Designing a minibinder against a cytochrome P450

The target is a cytochrome P450 from Trifolieae.

Target sequence: MVHKCNIDAAFSSLNNRVGIGVCIRDEDGAYVLAKYEQFTLLCDVKIGEALGLLSALNWVHDLNLGPVEFELDSKVVVDKFHSNKGDDTELGEIVSHCRRLFFSHYNNSSVEFIRRQANDVAHSLAKAATYVASPQI

Starting binder sequence: QTIEFDARKQPDLPIARKTKPVEIDGKKKYLTFSYDKKTNTLGLSLSKDKDNDSPDEILVNAPFPPR

A model of the two together, with the target as the first chain:
């Protein structure tokens, strides 16, 4: 049985917030779990997407679901994840952390690129997270 | 801030729901997750009242794709 974990990030330039949406489906495509997070930080979408992957890797490990296919609609993050060439960028550092968690804690699992159309739920959650979790303080 | 929704905790209901208080722009609101098992659709909405069936705003209403 292989679960799917969909991840996306959204950015509100008005409030300098990043929203992360994570949802998990079972092998039949049925919904299992969802989570959203928000951060008050200045970053671009690619950083937010990498932070989303990091958050999902930590969260899903705690759920003990067995094999998981992590799916993102960020080609850049997925390509960097599969590359052995590290770099000094902030994105590169986050992806290196994702790789360490993934290879230390997961078996028979994957991180794959998917098209936005297949990631609509995670994207909608991420957008919602930029809106809901932001008090004016 | 992190909010989780696990529809498996309500296996006997055709629509699973979880409502939590949140603050938006200094105002107390109630955030409701919903999952319609028949349509495989995740919903997220805001309301002024805890048990309001007519939410102020629908944030998410998205079906998962078939396998």
């Amino acid at each position: 049985m292989v679960h799917k974990c969909n991840i996306d990030a959204a950015f509100s330039s008005l409030n300098n917030r990043v929203g992360i949406g994570v949802c998990i489906r079972d092998e039949d495509g049925a919904y299992v779990l969802a989570k959203y997070e928000q951060f008050t930080l200045l970053c671009d979408v690619k950083i937010g997407e990498a932070l989303g992957l990091l958050s999902a890797l930590n969260w899903v490990h705690d759920l003990n679901l067995g094999p998981v296919e992590f799916e993102l609609d960020s080609k850049v993050v997925v390509d960097k994840f599969h590359s052995n060439k590290g770099d000094d960028t902030e994105l590169g550092e986050i992806v290196s952390h994702c790789r360490r968690l993934f290879f230390s804690h997961y078996n028979n699992s994957s991180v794959e690129f998917i098209r936005r159309q297949a990631n609509d739920v995670a994207h909608s959650l991420a957008k919602a997270a930029t809106y809901v979790a932001s008090p004016q303080i | 801030q992190t909010i989780e929704f696990d529809a498996r905790k309500q296996p006997d209901l055709p629509i699973a729901r979880k409502t939590k208080p949140v603050e938006i722009d200094g105002k107390k609101k109630y955030l409701t997750f919903s999952y319609d098992k028949k349509t495989n659709t995740l919903g997220l909405s805001l309301s002024k009242d805890k048990d309001n069936d007519s939410p102020d705003e629908i944030l998410v209403n998205a079906p998962f794709p078939p396998r």

All structures and binding outcomes here are computed predictions, with no experimental measurement behind them.

Trial 1. Is T2V predicted to give the target a stronger partner than the reference, the best design so far, which for now is the starting binder? Result: No, an equivalent one. In the binder's first strand, Thr2 rests against target Lys35 and Glu37 and hydrogen-bonds to the latter. Valine keeps the packing but has no hydroxyl, so that bond appears dispensable.

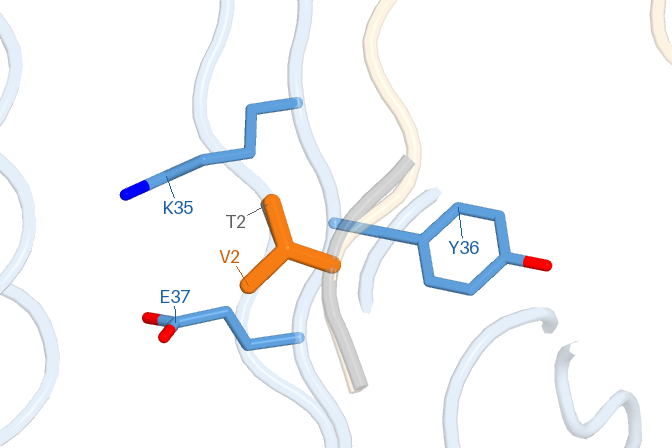
T2V near target Lys35, Tyr36 and Glu37, with the old side chain gray, the new one orange and target residues blue. In every panel, a dashed line is a polar contact in that particular model; some don't hold up in repeat predictions, and the text doesn't count them.

Trial 2. How does the I24A and R67T variant stack up against the reference on predicted binding? Result: Roughly level. In the second strand, alanine keeps Ile24's contact with target Tyr131 but loses Val132. At the binder's tail, threonine gives up a backbone hydrogen bond to target Glu27 but removes a positive charge near target Lys4, so losses and gains may cancel.

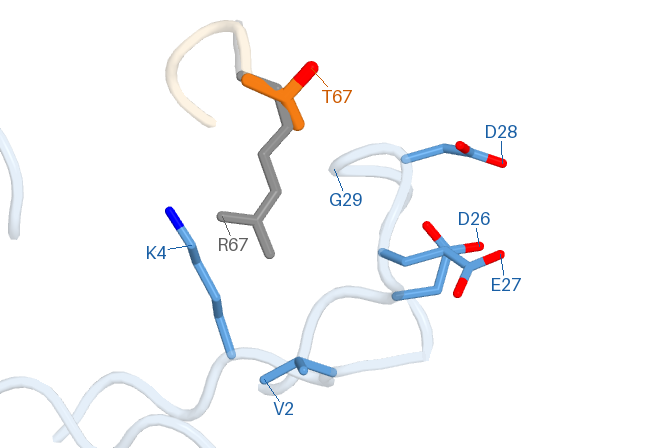
R67T near target Lys4, Glu27, Asp28 and Gly29.

Trial 3. Does A62V raise predicted binding? Result: It doesn't; binding is flat. Ala62, in the binder's fifth strand, sits against Val121 of a target helix. Valine also reaches target Asp120, and this modest nonpolar enlargement seems to be tolerated without benefit.

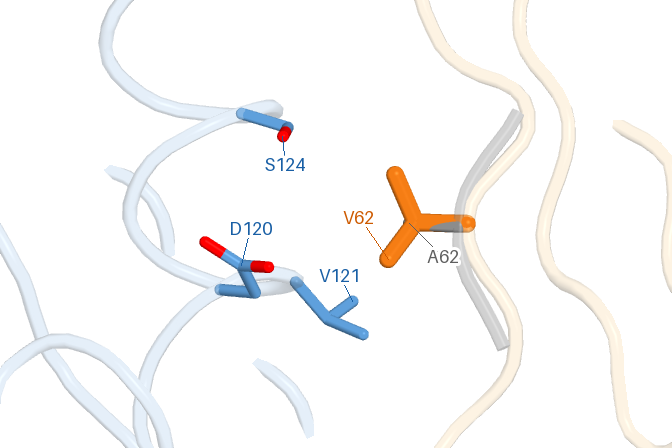
A62V near target Asp120, Val121 and Ser124.

Trial 4. Does A7Q render the binder less effective in the predictions? Result: No; equally effective. Glutamine in this binder loop keeps alanine's contact with target Tyr31 and adds hydrogen bonds to the backbones of Tyr31 and Val32. Contacts with target Glu37, Val121 and Tyr131 slip elsewhere, perhaps offsetting the gain.

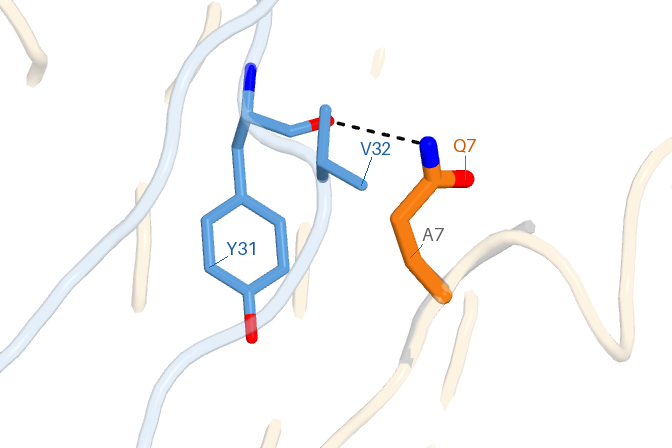
A7Q near target Tyr31 and Val32.

Trial 5. Does F64L leave predicted binding intact? Result: Yes, and it improves it greatly, so this variant becomes the reference. Leucine, in the binder's final loop, touches the same target residues as phenylalanine: Cys23, Arg25, Tyr31 and Val121. Binder Val60 also gains contact with target Leu125. The smaller, more flexible side chain may let the surfaces settle together, though the contacts alone hardly explain so large a gain.

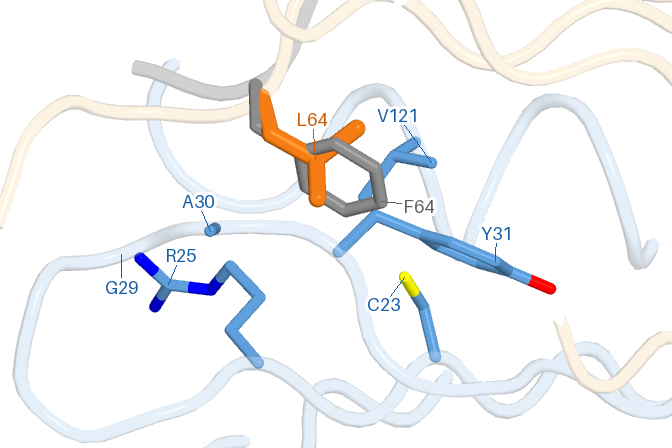
F64L among target Cys23, Arg25, Tyr31 and Val121.

Trial 6. Is I24V expected to give the target a stronger partner than the new reference? Result: No, an equivalent one. Binder Ile24 now leans only on target Val132. Valine touches Tyr131 as well, and binder Glu23 gains a backbone hydrogen bond to target Ala133. Either branched nonpolar side chain appears adequate here.

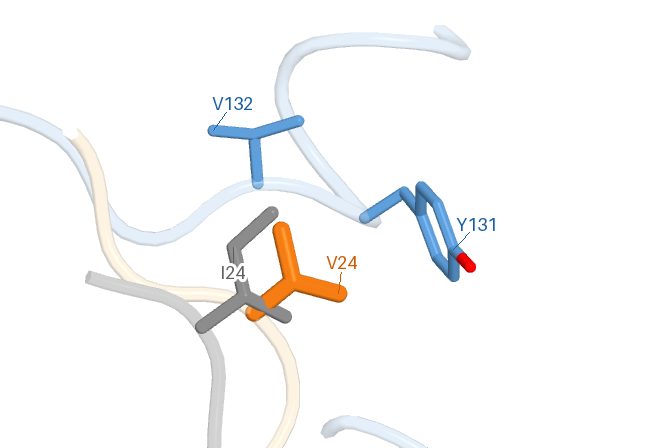
I24V near target Tyr131 and Val132.

Trial 7. How does the L31R and E57Q variant compare with the reference on computed binding? Result: Roughly level. In the binder's third strand, arginine trades leucine's packing on target Tyr36 and Val132 for a hydrogen bond to Tyr36. Gln57 retains glutamate's hydrogen bond and packing with target Tyr131, which need no charge. The first strand loses backbone bonds to target Tyr36 and Gln38, surprisingly at no evident net cost.

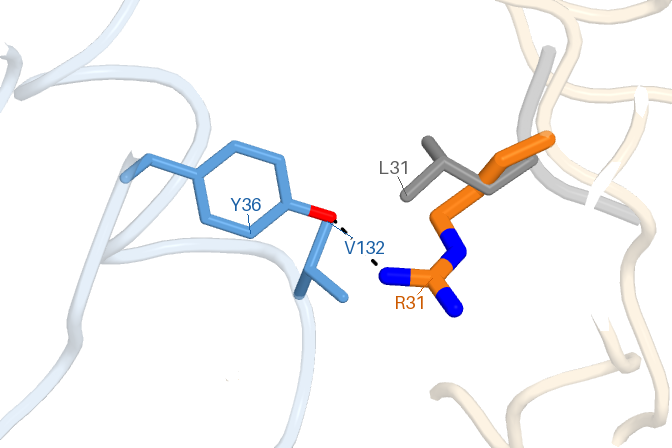
L31R near target Tyr36 and Val132.

Trial 8. Do F5K and E23V together raise predicted binding? Result: They don't; they lower it. Binder Phe5 packs on target Tyr31 and uses its backbone to bond with Tyr31 and Ala34. Lysine only grazes Tyr31, and other first-strand backbone bonds disappear. Binder position 23 hardly meets the target before or after, making the lost aromatic ring the likelier cause, though it is not tested alone.

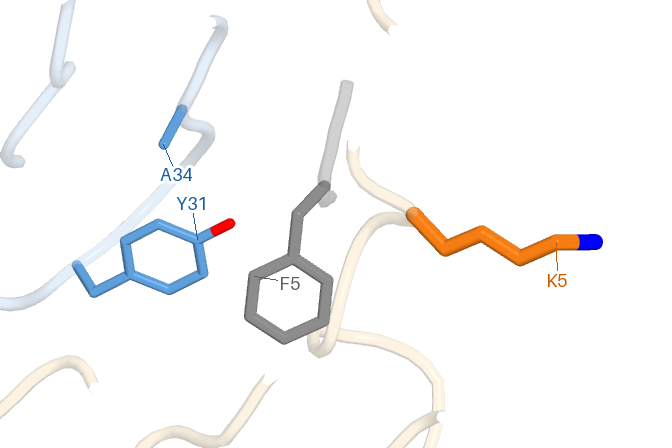
F5K near target Tyr31 and Ala34.

Trial 9. Do I24V and N52G make the binder less effective in the model? Result: No; equally effective. Val24 again touches target Tyr131 and Val132. Binder position 52 lies in a loop that makes no lasting target contact with either asparagine or glycine, which probably explains its indifference.

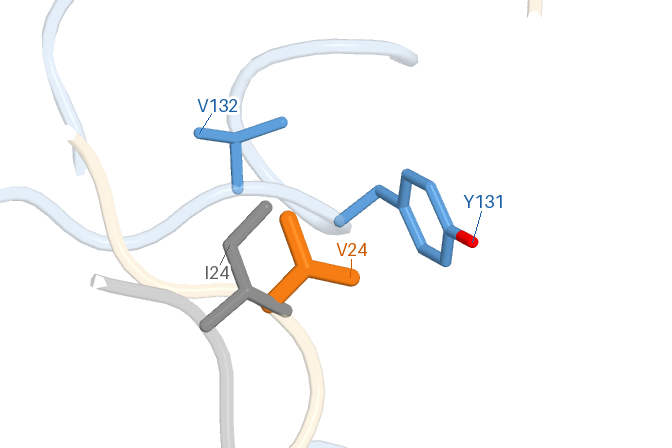
I24V, from the variant also carrying N52G, near target Tyr131 and Val132.

Trial 10. Does N40L leave predicted binding intact? Result: No, it impairs binding severely. Asn40, in the binder's fourth strand, hydrogen-bonds to the backbone of target Gly29 and Tyr31. Leucine is similar in size but has no amide to make those bonds, and it finds no stable contact. Binder Leu42 also loses target Val121, and binder Glu57 loses Tyr131, suggesting that the asparagine positions much of the interface.

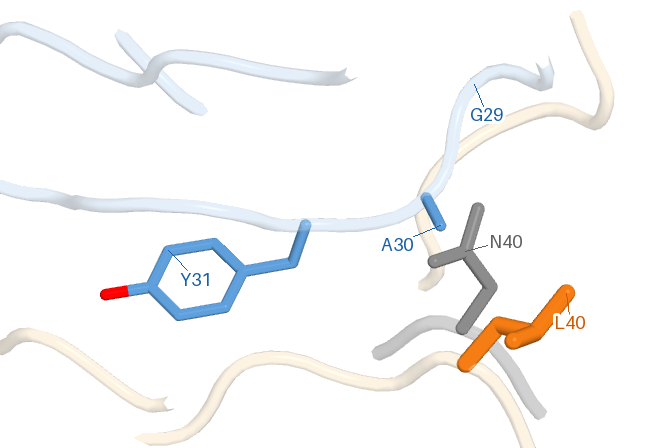
N40L near target Gly29, Ala30 and Tyr31.

Trial 11. Are A62K and R67Q predicted to give the target a stronger partner than the reference? Result: No, a weaker one. Lys62 forms a salt bridge with target Asp120 and touches Ser124, but abandons Val121, as does binder Leu42. Binder residue 67 only brushes the target either way. The salt bridge plausibly fails to repay the lost nonpolar packing.

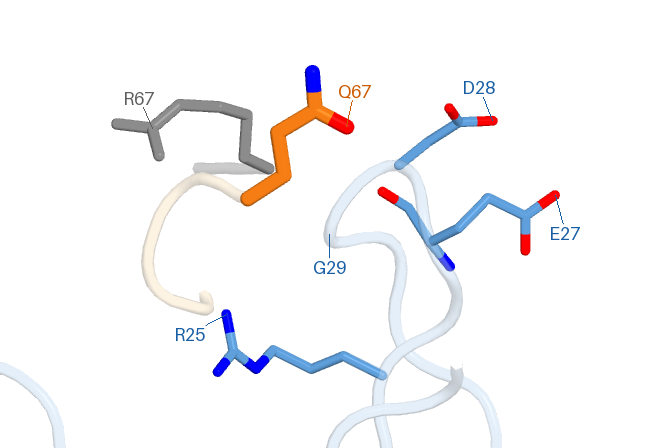
R67Q near target Arg25, Glu27, Asp28 and Gly29.

Trial 12. How does the A62S variant stack up against the reference on modelled binding? Result: Behind it. Serine keeps alanine's contact with target Val121 and adds hydrogen bonds to Asp120 and Ser124. The contacts do not explain the decline, but shielding a hydroxyl from water may cost more than these bonds return.

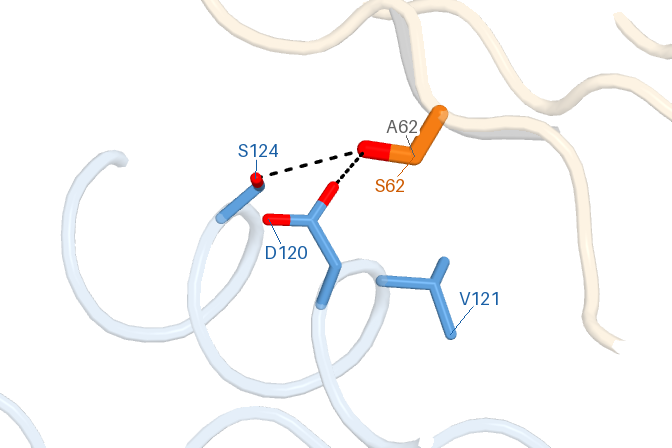
A62S near target Asp120, Val121 and Ser124.

Trial 13. Does R67K raise predicted binding? Result: It doesn't; binding is flat. Lysine settles against target Glu27 and Asp28, which arginine only skims in the reference. Its charge suits that acidic loop, but a mobile chain end probably contributes little.

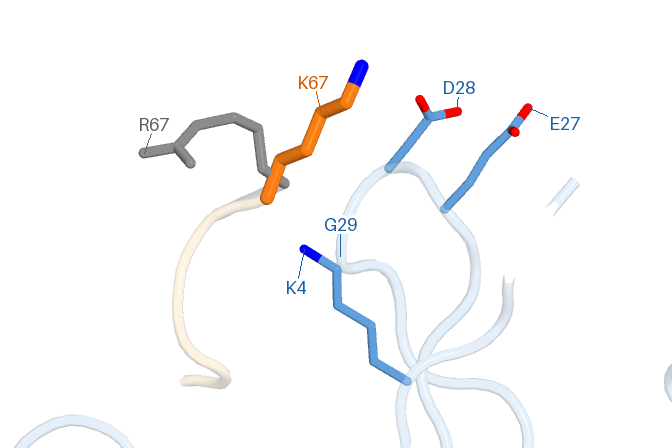
R67K near target Lys4, Glu27, Asp28 and Gly29.

Trial 14. Are R8H and A62L expected to render the binder less effective? Result: Yes, less effective. Histidine keeps this binder loop's contact with target Val32. Leu62 adds target Asp120 to alanine's Val121 contact, but binder Leu42 loses Val121, and binder Ala7 and Tyr35 lose hydrogen bonds to the target backbone. Leucine may be too bulky where valine was tolerated, although histidine could share the blame.

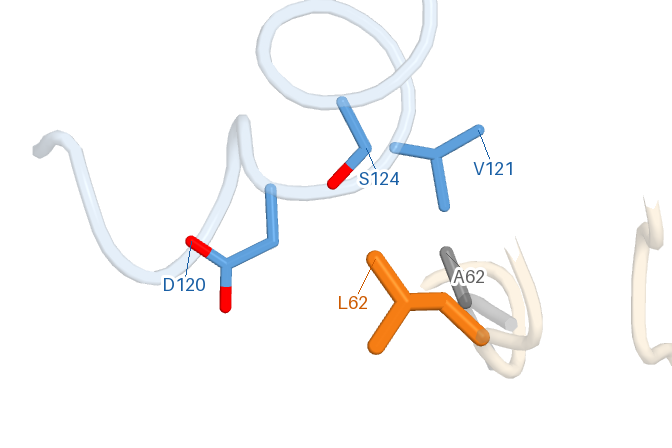
A62L near target Asp120, Val121 and Ser124.

Trial 15. Do I3D and F33W leave predicted binding intact? Result: Yes, and they improve it greatly, so both join F64L in the reference. Asp3 keeps isoleucine's backbone bond and packing with target Tyr36. In the binder's third strand, Phe33 packs only on Tyr36, whereas tryptophan also reaches target Ala34, Lys35 and Leu125. Its larger ring spans a target strand and helix, an attractive explanation, but neither substitution is tested alone.

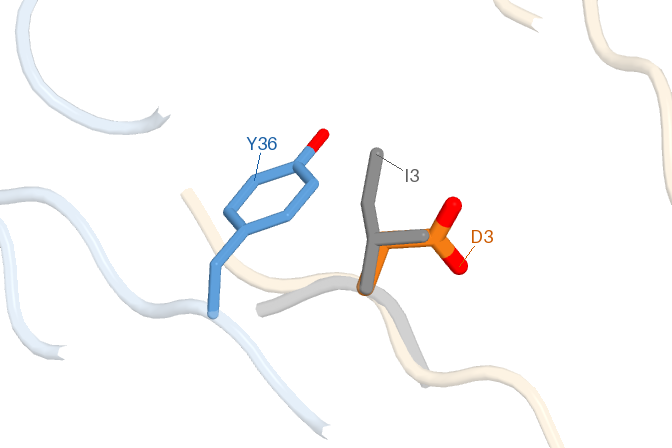
I3D beside target Tyr36.

Trial 16. Are T2Y and D6W predicted to give the target a stronger partner than this reference? Result: No, a weaker one. Tyr2 still touches target Glu37 but lacks the hydrogen bond that Thr2 now makes to the Tyr36 backbone. Trp6 adds target Leu63 to aspartate's Leu33 contact, while binder Arg8 loses target Val32. One or both large rings may unsettle the binder's first strand.

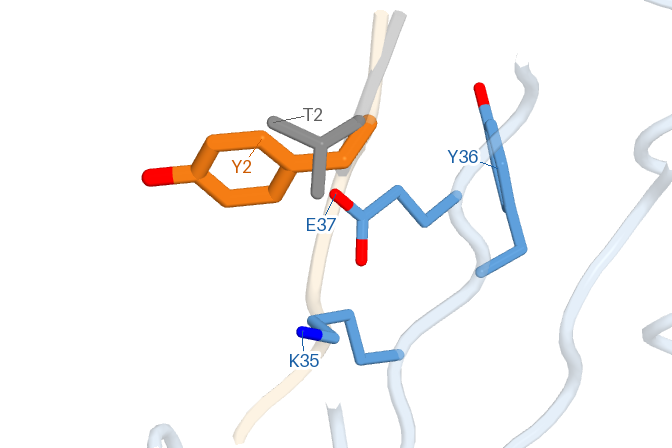
T2Y near target Lys35, Tyr36 and Glu37.

Trial 17. How does the F5S and P66G variant compare with the reference on predicted binding? Result: Behind it. Ser5 loses all of phenylalanine's contacts with target Tyr31 and Ala34, and binder Asn40 loses its bond to Tyr31. In the binder's tail, Pro66 only grazes target Asp28, while glycine's backbone bonds to Arg25. As in trial 8, losing Phe5 is the likely, though not isolated, cause.

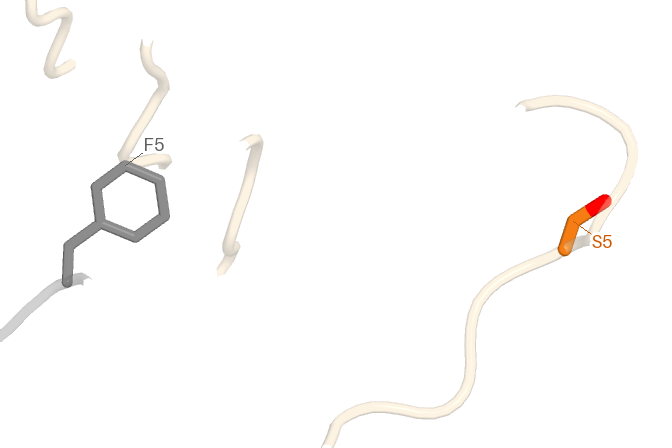
F5S with the old binder laid onto the new pose, and no target residue close enough to be drawn.

Trial 18. Does E4W raise computed binding? Result: It doesn't; binding is flat. Glu4, in the binder's first strand, lies against target Lys35 and Trp59. Tryptophan keeps only Lys35, suggesting that neither the negative charge nor the Trp59 contact is essential.

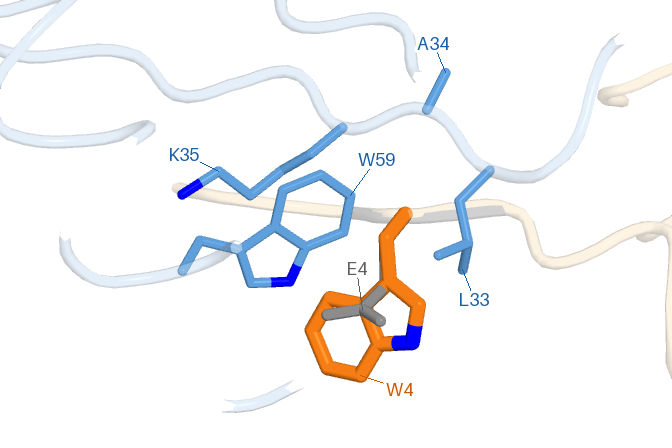
E4W near target Leu33, Ala34, Lys35 and Trp59.

Trial 19. Do Q1H and D3Y render the binder less effective in the predictions? Result: Yes, less effective. His1 keeps the backbone bond to target Gln38 and touches Ser134, but loses glutamine's hydrogen bond to Ser134 and its packing on Ala133. Tyr3 meets target Tyr36 much as aspartate does. The lost contacts or the added bulk could be responsible.

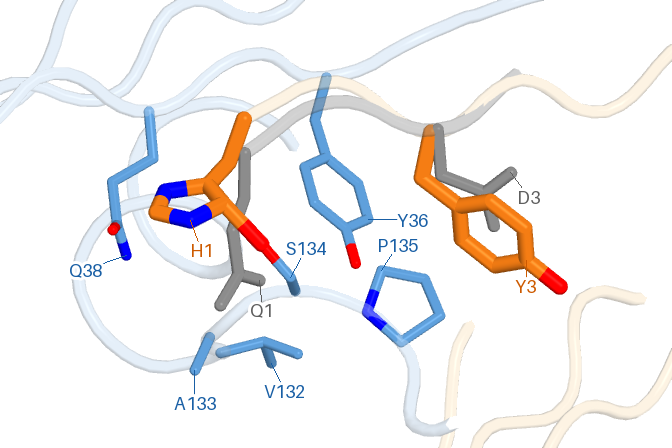
Q1H and D3Y near target Tyr36, Gln38, Ala133 and Ser134.

The best design overall comes from trial 15. It carries I3D, F33W and F64L and is predicted to bind far better than the starting binder, with a confidently modelled interface.

Final binder sequence: QTDEFDARKQPDLPIARKTKPVEIDGKKKYLTWSYDKKTNTLGLSLSKDKDNDSPDEILVNAPLPPR

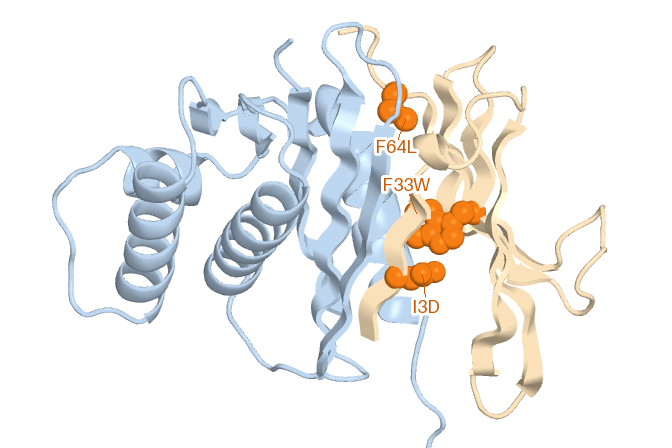
The whole final complex, with the target pale blue, the binder pale orange and side chains that differ from the start as orange spheres.

The predictions favor a binder whose first strand pairs with the target backbone at Ala34, Tyr36 and Gln38, and which surrounds target Tyr31. There, binder position 40 wants asparagine's hydrogen bonds, position 5 appears to want phenylalanine's ring, and position 64 prefers leucine to phenylalanine. Tryptophan at binder position 33, paired with aspartate at 3, is favored for linking the target strand to Leu125. Facing target Val121, binder position 62 does best with a small nonpolar side chain, alanine or valine. Binder positions 4, 7, 24, 52 and 67 tolerate the changes tried.

The predictions argue against leucine at binder position 40 and polar residues at 62. Less directly, they disfavor leucine at 62, polar replacements for Phe5, and the paired aromatic substitutions at 1 and 3 or at 2 and 6. On this surface, an added hydrogen bond or salt bridge is no guarantee of better predicted binding.